# Reshaping a minibinder's interface with a winged helix-turn-helix regulator

The target was a winged helix-turn-helix transcriptional regulator from an Anaerolineales bacterium, possibly one domain of the full protein.

Target sequence: MTTLHWDNGSAYDFFVSLHILHRPDDYGLRKAWAKGVRARLGQPERETLEQIMPMMTAPLHFLQTIDQPKDSATVLANLGALSPVERVERLTLGHDSPPEIVARLHAIREQGSWQEEDVKLLLEAVPQHYSHRMKRQEITQTLSIWANAEEFGEAFLQALSSYRKVFYAEEEERIQPLLAQAEARAQELAARLSLSDLIEELSQGVRVPDHLQAERLILVPSFWLTPLVLYGRLPQNTLIMLFGARPTEMSLVPGDIVPDALHQALKALADPTRLRILRYLSQEPMTPAQLARRLRLRAPTVSHHLYTLRLARLVHLSIEDGDKRRYALRPGAIETTYQNLSGFLSQTNEE

The starting design, an 84-residue minibinder: SEFEEAEELLEEYIEENEDDEELANYARIALSAVRRMRDGEALPGIASVEGPDFSLVLENDFGSGLKNYLGVRVRDRVFEFESS

The predicted pose of the binder on its target:
Amino acid sequence: MTTLHWDNGSAYDFFVSLHILHRPDDYGLRKAWAKGVRARLGQPERETLEQIMPMMTAPLHFLQTIDQPKDSATVLANLGALSPVERVERLTLGHDSPPEIVARLHAIREQGSWQEEDVKLLLEAVPQHYSHRMKRQEITQTLSIWANAEEFGEAFLQALSSYRKVFYAEEEERIQPLLAQAEARAQELAARLSLSDLIEELSQGVRVPDHLQAERLILVPSFWLTPLVLYGRLPQNTLIMLFGARPTEMSLVPGDIVPDALHQALKALADPTRLRILRYLSQEPMTPAQLARRLRLRAPTVSHHLYTLRLARLVHLSIEDGDKRRYALRPGAIETTYQNLSGFLSQTNEE
Amino acid sequence: SEFEEAEELLEEYIEENEDDEELANYARIALSAVRRMRDGEALPGIASVEGPDFSLVLENDFGSGLKNYLGVRVRDRVFEFESS
Repeated sequence: MTTLHWDNGSAYDFFVSLHILHRPDDYGLRKAWAKGVRARLGQPERETLEQIMPMMTAPLHFLQTIDQPKDSATVLANLGALSPVERVERLTLGHDSPPEIVARLHAIREQGSWQEEDVKLLLEAVPQHYSHRMKRQEITQTLSIWANAEEFGEAFLQALSSYRKVFYAEEEERIQPLLAQAEARAQELAARLSLSDLIEELSQGVRVPDHLQAERLILVPSFWLTPLVLYGRLPQNTLIMLFGARPTEMSLVPGDIVPDALHQALKALADPTRLRILRYLSQEPMTPAQLARRLRLRAPTVSHHLYTLRLARLVHLSIEDGDKRRYALRPGAIETTYQNLSGFLSQTNEE
Repeated sequence: SEFEEAEELLEEYIEENEDDEELANYARIALSAVRRMRDGEALPGIASVEGPDFSLVLENDFGSGLKNYLGVRVRDRVFEFESS
């Protein structure tokens, strides 16, 4: 019942690129190069961005709602139309921000200060409402931003404007056609894959759990995020997912010869233990421990086989409600392997 | 520890492949993920990268209650990490 929707615009990478420039290791960017780009900013602008960009990937709700064309100029125009406090709220709060956290942040804004008790309370509250834990430093920086929301809102818009001028305007021109191509390729996949298979393809083999299902799914290409995938929740029972703009089936290592998918699948299938694993997984998803018991093997041995099967795109991690990682057959993988083999055997050698 | 071993191997691999920007990029992602898992931090997202000498799988839990997962292969050495 989930309806598929698309969004596209270099406005998403405006923020994603800024985040990556402040967390280069997480995205494989060279530190020295990232520092060089940040150094093009004046010191006040650099300091402003350092307060928030290490912990903020992109304000997905804001970005989804702005008008076309969704580029950095439109972002700045839309932020310019907001008061400084509204900028902080629209850029740092999401639709699903917990009411008790929002209320605390508003109180801190009104007081103009925060205390250690606020840090402790948020450290305890955040894990209940988010998929990851925030560090103490991230919490104190968020509290400081809100304690100075008007000043920060002014400074942040100016810093974003400077970033566009010194770097992103040029980068934006380079990536816009790549974003269009990535959406076109993803839409071609969507025309022939089920929604579940499409998400697995774009997420590199992870199925979206039932509790993350939504009535609407919005897919957005991002150049800078590649190879990672991110998601967020929006109003009206909507999930938004950012996927990498570069094709993931191609070799990402220049000059390397990447074995084709058929060869990799056949190599993985050519092992009696891996065939037994696949037979068990044909019945139901299983944990490595369950498989180790059924096969009478040590858990590390089974984990190695599962890793090999995952690299061959024959299995994937099944995300379910619960506390254990389960593996499952990748839907259609065996049929695809058969079809690829049949096609290879039927092709005509023209040279 | 396996974290320390993975870090040392990835640091060496990055240095050996610094002229290959894309491979070095993915190996740096893996190194950062190893450090995050060592420190009990969330992984930044989901990724799957495959190559002849290097492979990387990052999986965060999507808020599902599943543990974060990191799988890394450098040549013949395979490391797997989970966190709760």

All structures and binding changes described here were computed from predicted interfaces, not measured.

The binder's second helix lay against target Asp25 to Arg30 and the nonpolar pair Pro227 and Leu228. In its first strand, Ile46 formed a backbone hydrogen bond with target Val229. The remaining strands faced target Tyr307, Arg310, Leu311 and Arg325. Each round altered the current lead, the best design up to that point.

## The fourth strand

In round 1, Glu82Arg improved predicted binding. Binder Glu82 had formed a salt bridge with target Arg325, whereas the arginine found no steady partner. The binder shifted, bringing its Pro44 against target Asp26, its Asp61 into a hydrogen bond with Ser131, and its Leu66 against Pro209. These contacts may have outweighed the lost charge pair. The variant became the current lead.

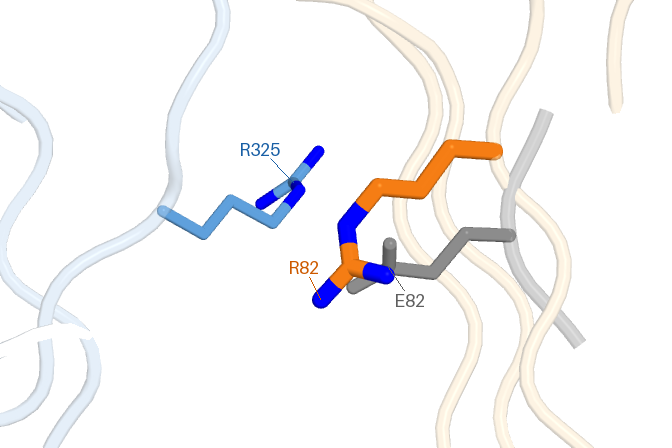
Glu82Arg beside target Arg325, with the old side chain gray, the new one orange and target residues blue. Dashes in these pictures mark polar contacts in a single prediction; a bond that most other predictions lack is treated as absent in the text.

## The second helix, first strand and loops

Next to the current lead, round 2's Arg28Asn/Ala47Tyr variant was predicted to bind far worse, and no reliable pose emerged. Binder Arg28 had only grazed target Asp25, Gly28 and Arg30, while Ala47 had rested on Leu228. A tyrosine ring may not fit where a methyl group sat, though the two substitutions were not separated.

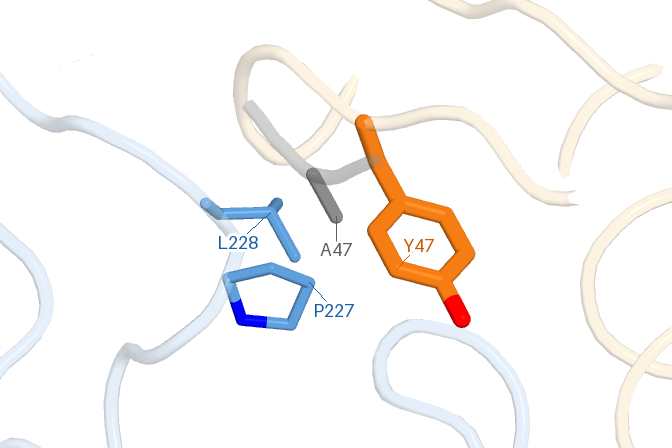
Ala47Tyr with target Pro227 and Leu228.

In round 3, the computed affinity of Tyr26Met/Gly40Gln/Ser64Ile/Lys67Tyr fell far below the current lead's, again without a dependable pose. Binder Tyr26 had lain against target Pro227, and Gly40 had made a backbone hydrogen bond with Arg133. Ser64 and Lys67 had made little or no contact. Losing the aromatic ring or glycine's backbone freedom could each have been costly.

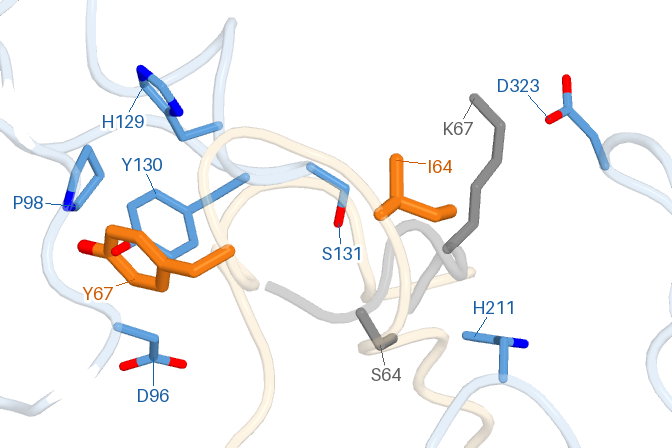
Lys67Tyr and Ser64Ile laid onto the earlier design's pose, near target His129, Tyr130, Ser131 and His211.

## The second strand and its flanking loops

Introducing Asp53Asn/Leu58Met/Glu59Ser/Asp61Thr in round 4 strengthened modelled binding. Binder Met58 settled against target Leu228, which leucine had only brushed. Thr61 met Leu212 in place of the aspartate's hydrogen bonds to Ser131. Ser59 gave up the contact with Val206, and position 53 remained free. As the pose moved, binder Phe62 left target Tyr231 for Ile319, and Leu66 left Pro209.

A flexible methionine and threonine's methyl group both suit leucine neighbors, and the binder also shed negative charge, but no single change could be credited. The whole set was carried forward.

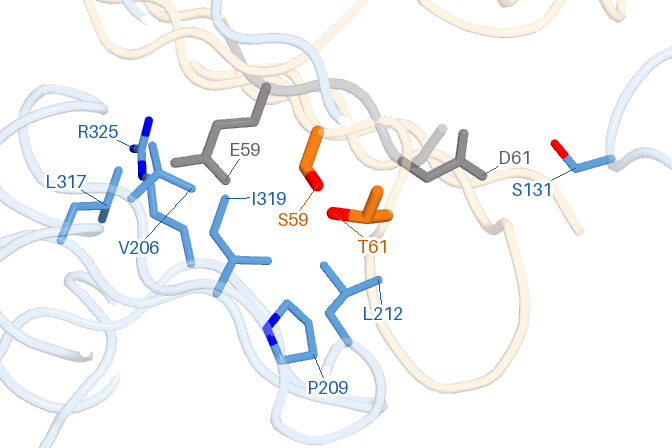
Asp61Thr and Glu59Ser among target Ser131, Val206, Pro209, Leu212 and Ile319.

## The second helix and the sheet's periphery

Round 5's Asn25Arg/Ser84Arg variant was predicted to bind better than the current lead, and replaced it. Binder Arg25 stayed against target Gly28 but lost the asparagine's hydrogen bond to that backbone. Binder Arg28 now supplied such a bond and lay against Gly28, while Ile29 moved off it. Arg84, at the chain's end, just reached target Ser131. Since Arg25 also approached the like charge of target Arg246, the contacts did not clearly explain the gain.

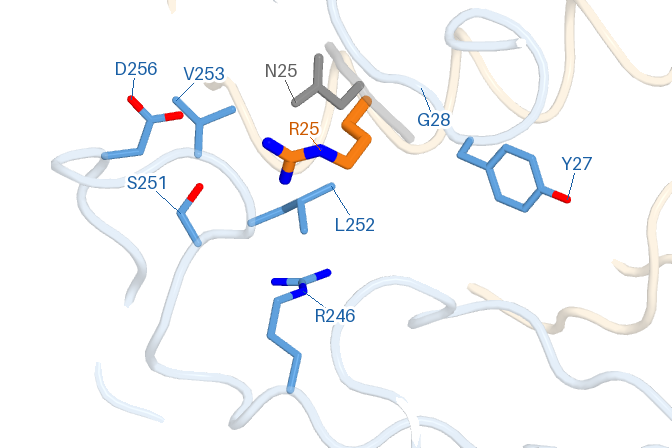
Asn25Arg near target Tyr27, Gly28 and Arg246.

The expected affinity of Ile29Phe/Ser55Pro, in round 6, trailed the current lead's by a wide margin, and the model found no convincing pose. Binder Ile29 had nestled among target Tyr27, Pro227 and Leu228, where a rigid ring might be too large. Ser55 had scarcely met the target, but proline lacks a backbone NH and could have disrupted the second strand.

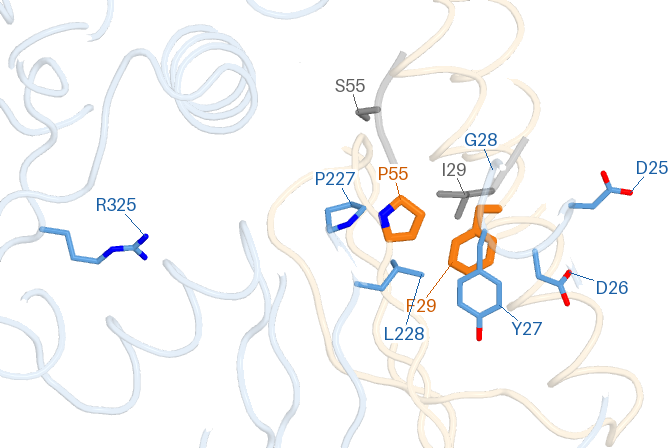
Ile29Phe and Ser55Pro, with target Tyr27, Pro227, Leu228 and Arg325.

In round 7, Pro52Lys/Val78Pro left predicted binding about the same and was not adopted. Binder Pro52 had skimmed target Tyr307 and Leu311, and Val78 had skimmed Arg325. Neither replacement made steady contact, suggesting that those light touches contributed little.

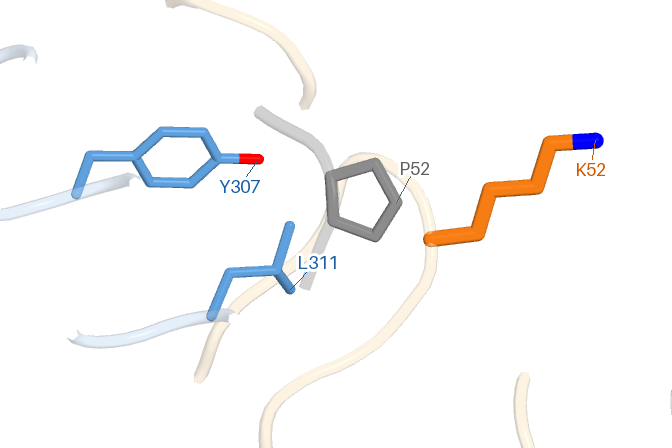
Pro52Lys near target Tyr307 and Leu311.

## The first strand

Compared with the current lead, round 8's Glu50Arg/Ser59Asn variant bound worse in the model. Binder Glu50 had formed a salt bridge with target Arg310. Arg50 instead hydrogen-bonded to the Leu311 backbone and lay against Gln264 and the similarly charged Arg313. Asn59 lost the serine's faint contact with Val206. The pose shifted, making some new contacts but parting binder Val57 from target Ile319. Trading attraction for likely repulsion plausibly contributed.

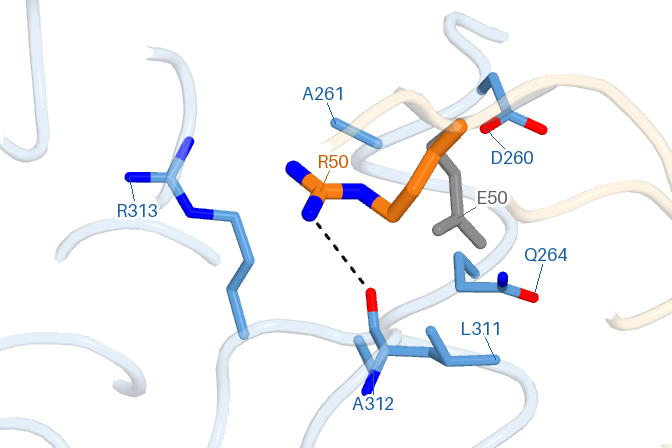
Glu50Arg near target Gln264, Leu311 and Arg313, with the old binder laid onto the new pose.

In round 9, Ala47Leu gave a lower computed affinity than the current lead. The leucine reached target Pro227 as well as Leu228, but the binder moved. Its Ile29 lost Leu228 and its Arg28 no longer lay against Gly28, although Gly40 regained its backbone bond to Arg133. Together with round 2, this suggested that extra bulk at position 47 displaces the neighboring helix.

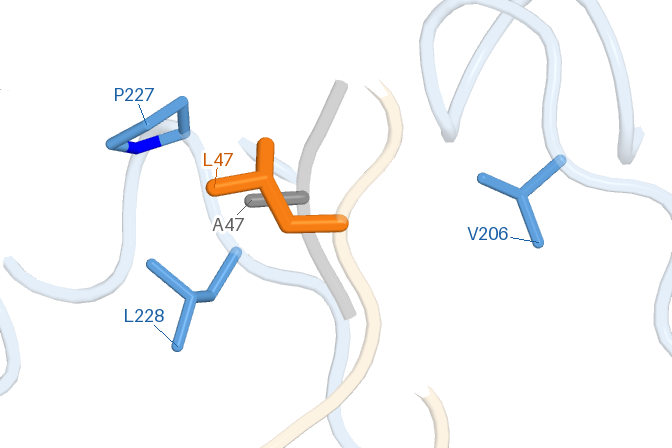
Ala47Leu with target Val206, Pro227 and Leu228.

## Polar positions in the helix and sheet

When introduced in round 10, Arg25Gln/Arg28Gln/Arg73Thr/Glu80Phe severely impaired predicted binding. The glutamines stayed against target Gly28 and removed the like-charge encounters with Arg246 and Arg30. Gln25 bonded to the Tyr27 backbone, but position 28 lost its bond to Gly28. Thr73, like the arginine before it, made only glancing contact. Phe80 leaned on target Asp323, giving up the glutamate's salt bridge with Arg325 for a carboxylate that suits a nonpolar ring poorly. The pose shifted, and any relief from repulsion apparently failed to offset the losses.

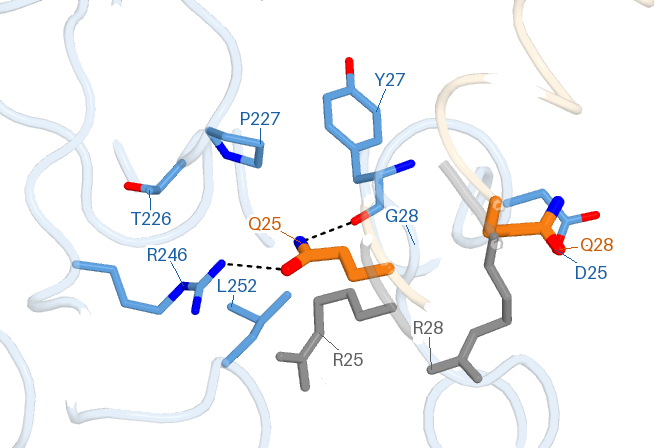
Arg25Gln and Arg28Gln near target Asp25, Tyr27, Gly28 and Arg246.

Round 11's Ser32Asn/Pro52Trp variant was expected to bind far worse than the current lead. Binder Asn32 kept the serine's contact with target Asp25 and hydrogen bond to Asp26, while Trp52 left Tyr307 and Leu311 and only grazed Asp260. The damage appeared elsewhere as the binder moved. Its Glu41 lost a salt bridge with target Lys135, Glu50 no longer lay against Arg310, and Val57 left Ile319. Either larger side chain could have prompted the move.

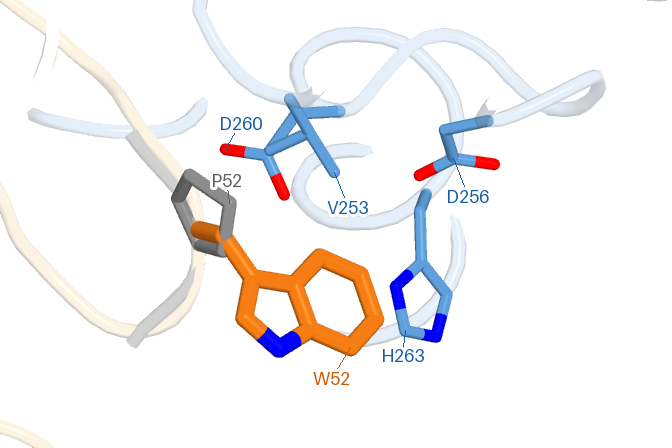
Pro52Trp near target Asp256, Asp260 and His263, with the old binder laid onto the new pose.

## The sheet face and adjoining positions

In round 12, the modelled affinity of Glu50Gln/Tyr69Trp fell short of the current lead's. Neutral Gln50 bonded to the backbone of target Leu311 in place of the Arg310 salt bridge. Trp69 spread over Arg310, Leu317 and Arg325 but lost the tyrosine's contact with Ile319. In the shifted pose, binder Val57 also left Ile319, for Leu311. The cost could have come from the missing charge, the larger ring or both.

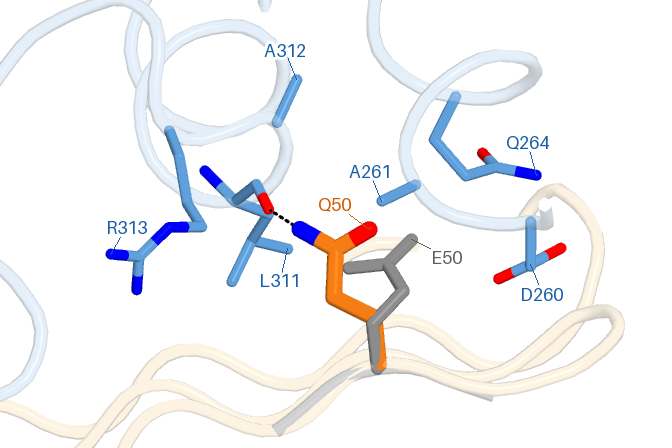
Glu50Gln near target Gln264, Leu311 and Arg313, with the old binder laid onto the new pose.

Glu22Gly/Val57Phe weakened predicted binding in round 13. Glycine removed binder Glu22's salt bridge with target Arg246, and it also tends to destabilize helices. Phe57 kept the contact with Ile319 but exchanged Leu317 for Val206 as the pose shifted. Both changes were plausible causes.

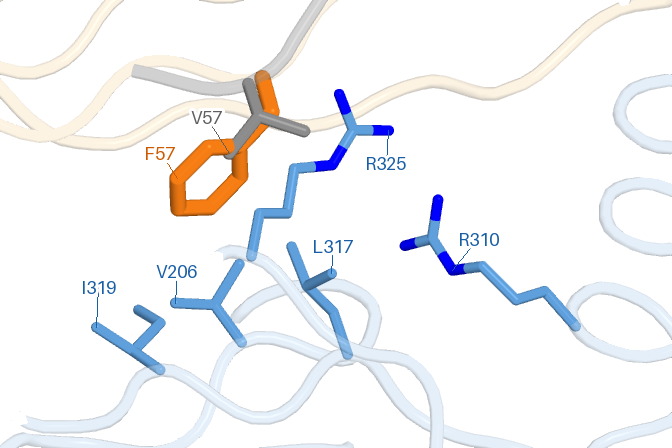
Val57Phe among target Val206, Leu317 and Ile319.

Next to the current lead, round 14's Ala42Asn/Ile46Trp/Glu50Trp/Phe62Tyr variant was computed to bind worse. Binder Trp46 kept the backbone bond to target Val229 and extended beyond Val206 and Tyr231 to Val208, Pro209, Leu212 and Met241. Asn42 moved from His132 to a hydrogen bond with the Ser131 backbone. However, Trp50 traded the Arg310 salt bridge for contact with Tyr307, Tyr62 barely reached Ile319, and the shifted Val57 lost it. Whatever Trp46's broader contact offered, it did not rescue the combination.

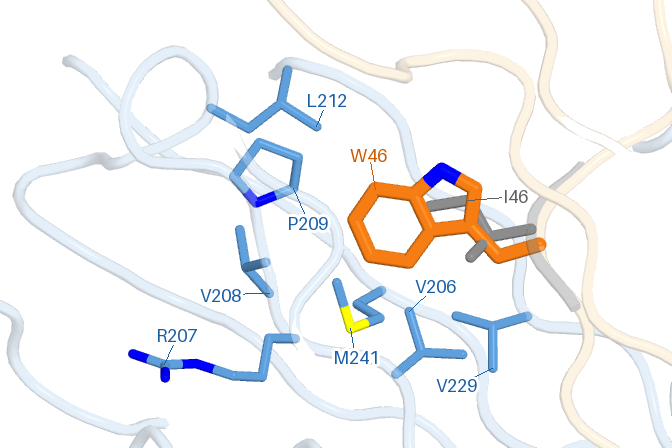
Ile46Trp among target Val206, Val208, Pro209, Leu212, Val229 and Met241.

In round 15, the predicted affinity of Pro52Lys alone roughly equaled the current lead's, so it was not kept. The lysine brushed target Tyr307 and Leu311 much as proline had, consistent with a peripheral loop position.

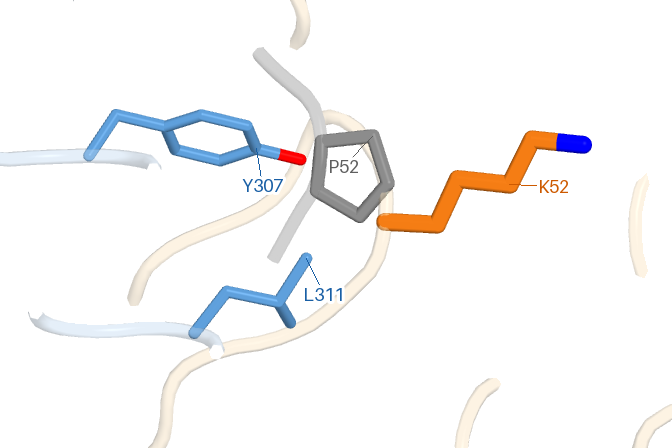
Pro52Lys beside target Tyr307 and Leu311.

## The resulting complex

The best design came from round 5 and carried Asn25Arg/Asp53Asn/Leu58Met/Glu59Ser/Asp61Thr/Glu82Arg/Ser84Arg. It was predicted to bind far better than the starting design, with a confidently modelled interface.

Its sequence: SEFEEAEELLEEYIEENEDDEELARYARIALSAVRRMRDGEALPGIASVEGPNFSLVMSNTFGSGLKNYLGVRVRDRVFEFRSR

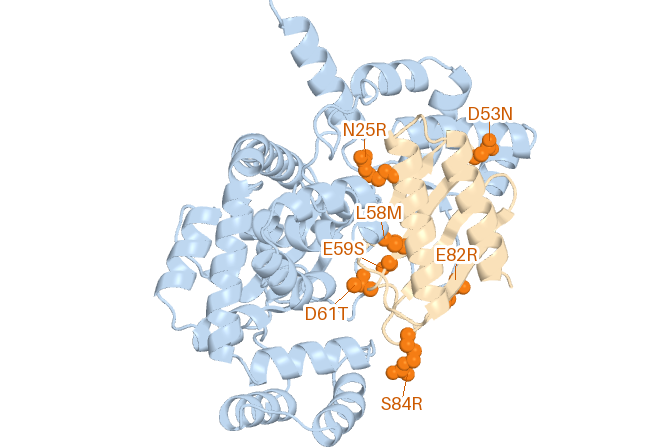
The whole final complex, with the target pale blue, the binder pale orange and side chains that differ from the start as orange spheres.

## What this target wants from a binder

The predictions favored a closely fitted nonpolar center. Binder Tyr26, Ile29, Pro44, Val49, Met58 and a small Ala47 covered target Pro227 and Leu228, while Ile46 paired its backbone with Val229. Binder Val57, Phe62 and Tyr69 gathered around target Ile319, and the Val57 contact was repeatedly lost in variants predicted to be weaker.

Around that center, the predictions favored acidic residues at binder positions 21, 22, 41, 50 and 80, facing target Arg30, Arg246, Lys135, Arg310 and Arg325, respectively. Binder Arg28, Ser32 and Arg36 supplied polar partners for the target's Gly28 backbone and Asp26. Most of these preferences were inferred from retained contacts or combined substitutions, and round 1 showed that a salt bridge could be expendable.

The predictions argued most directly against extra bulk at position 47. They also disfavored every variant that replaced Glu50 and, less conclusively, new aromatic rings at positions 29, 52 and 57. Added contact at one residue was a poor guide when the rest of the binder shifted to accommodate it.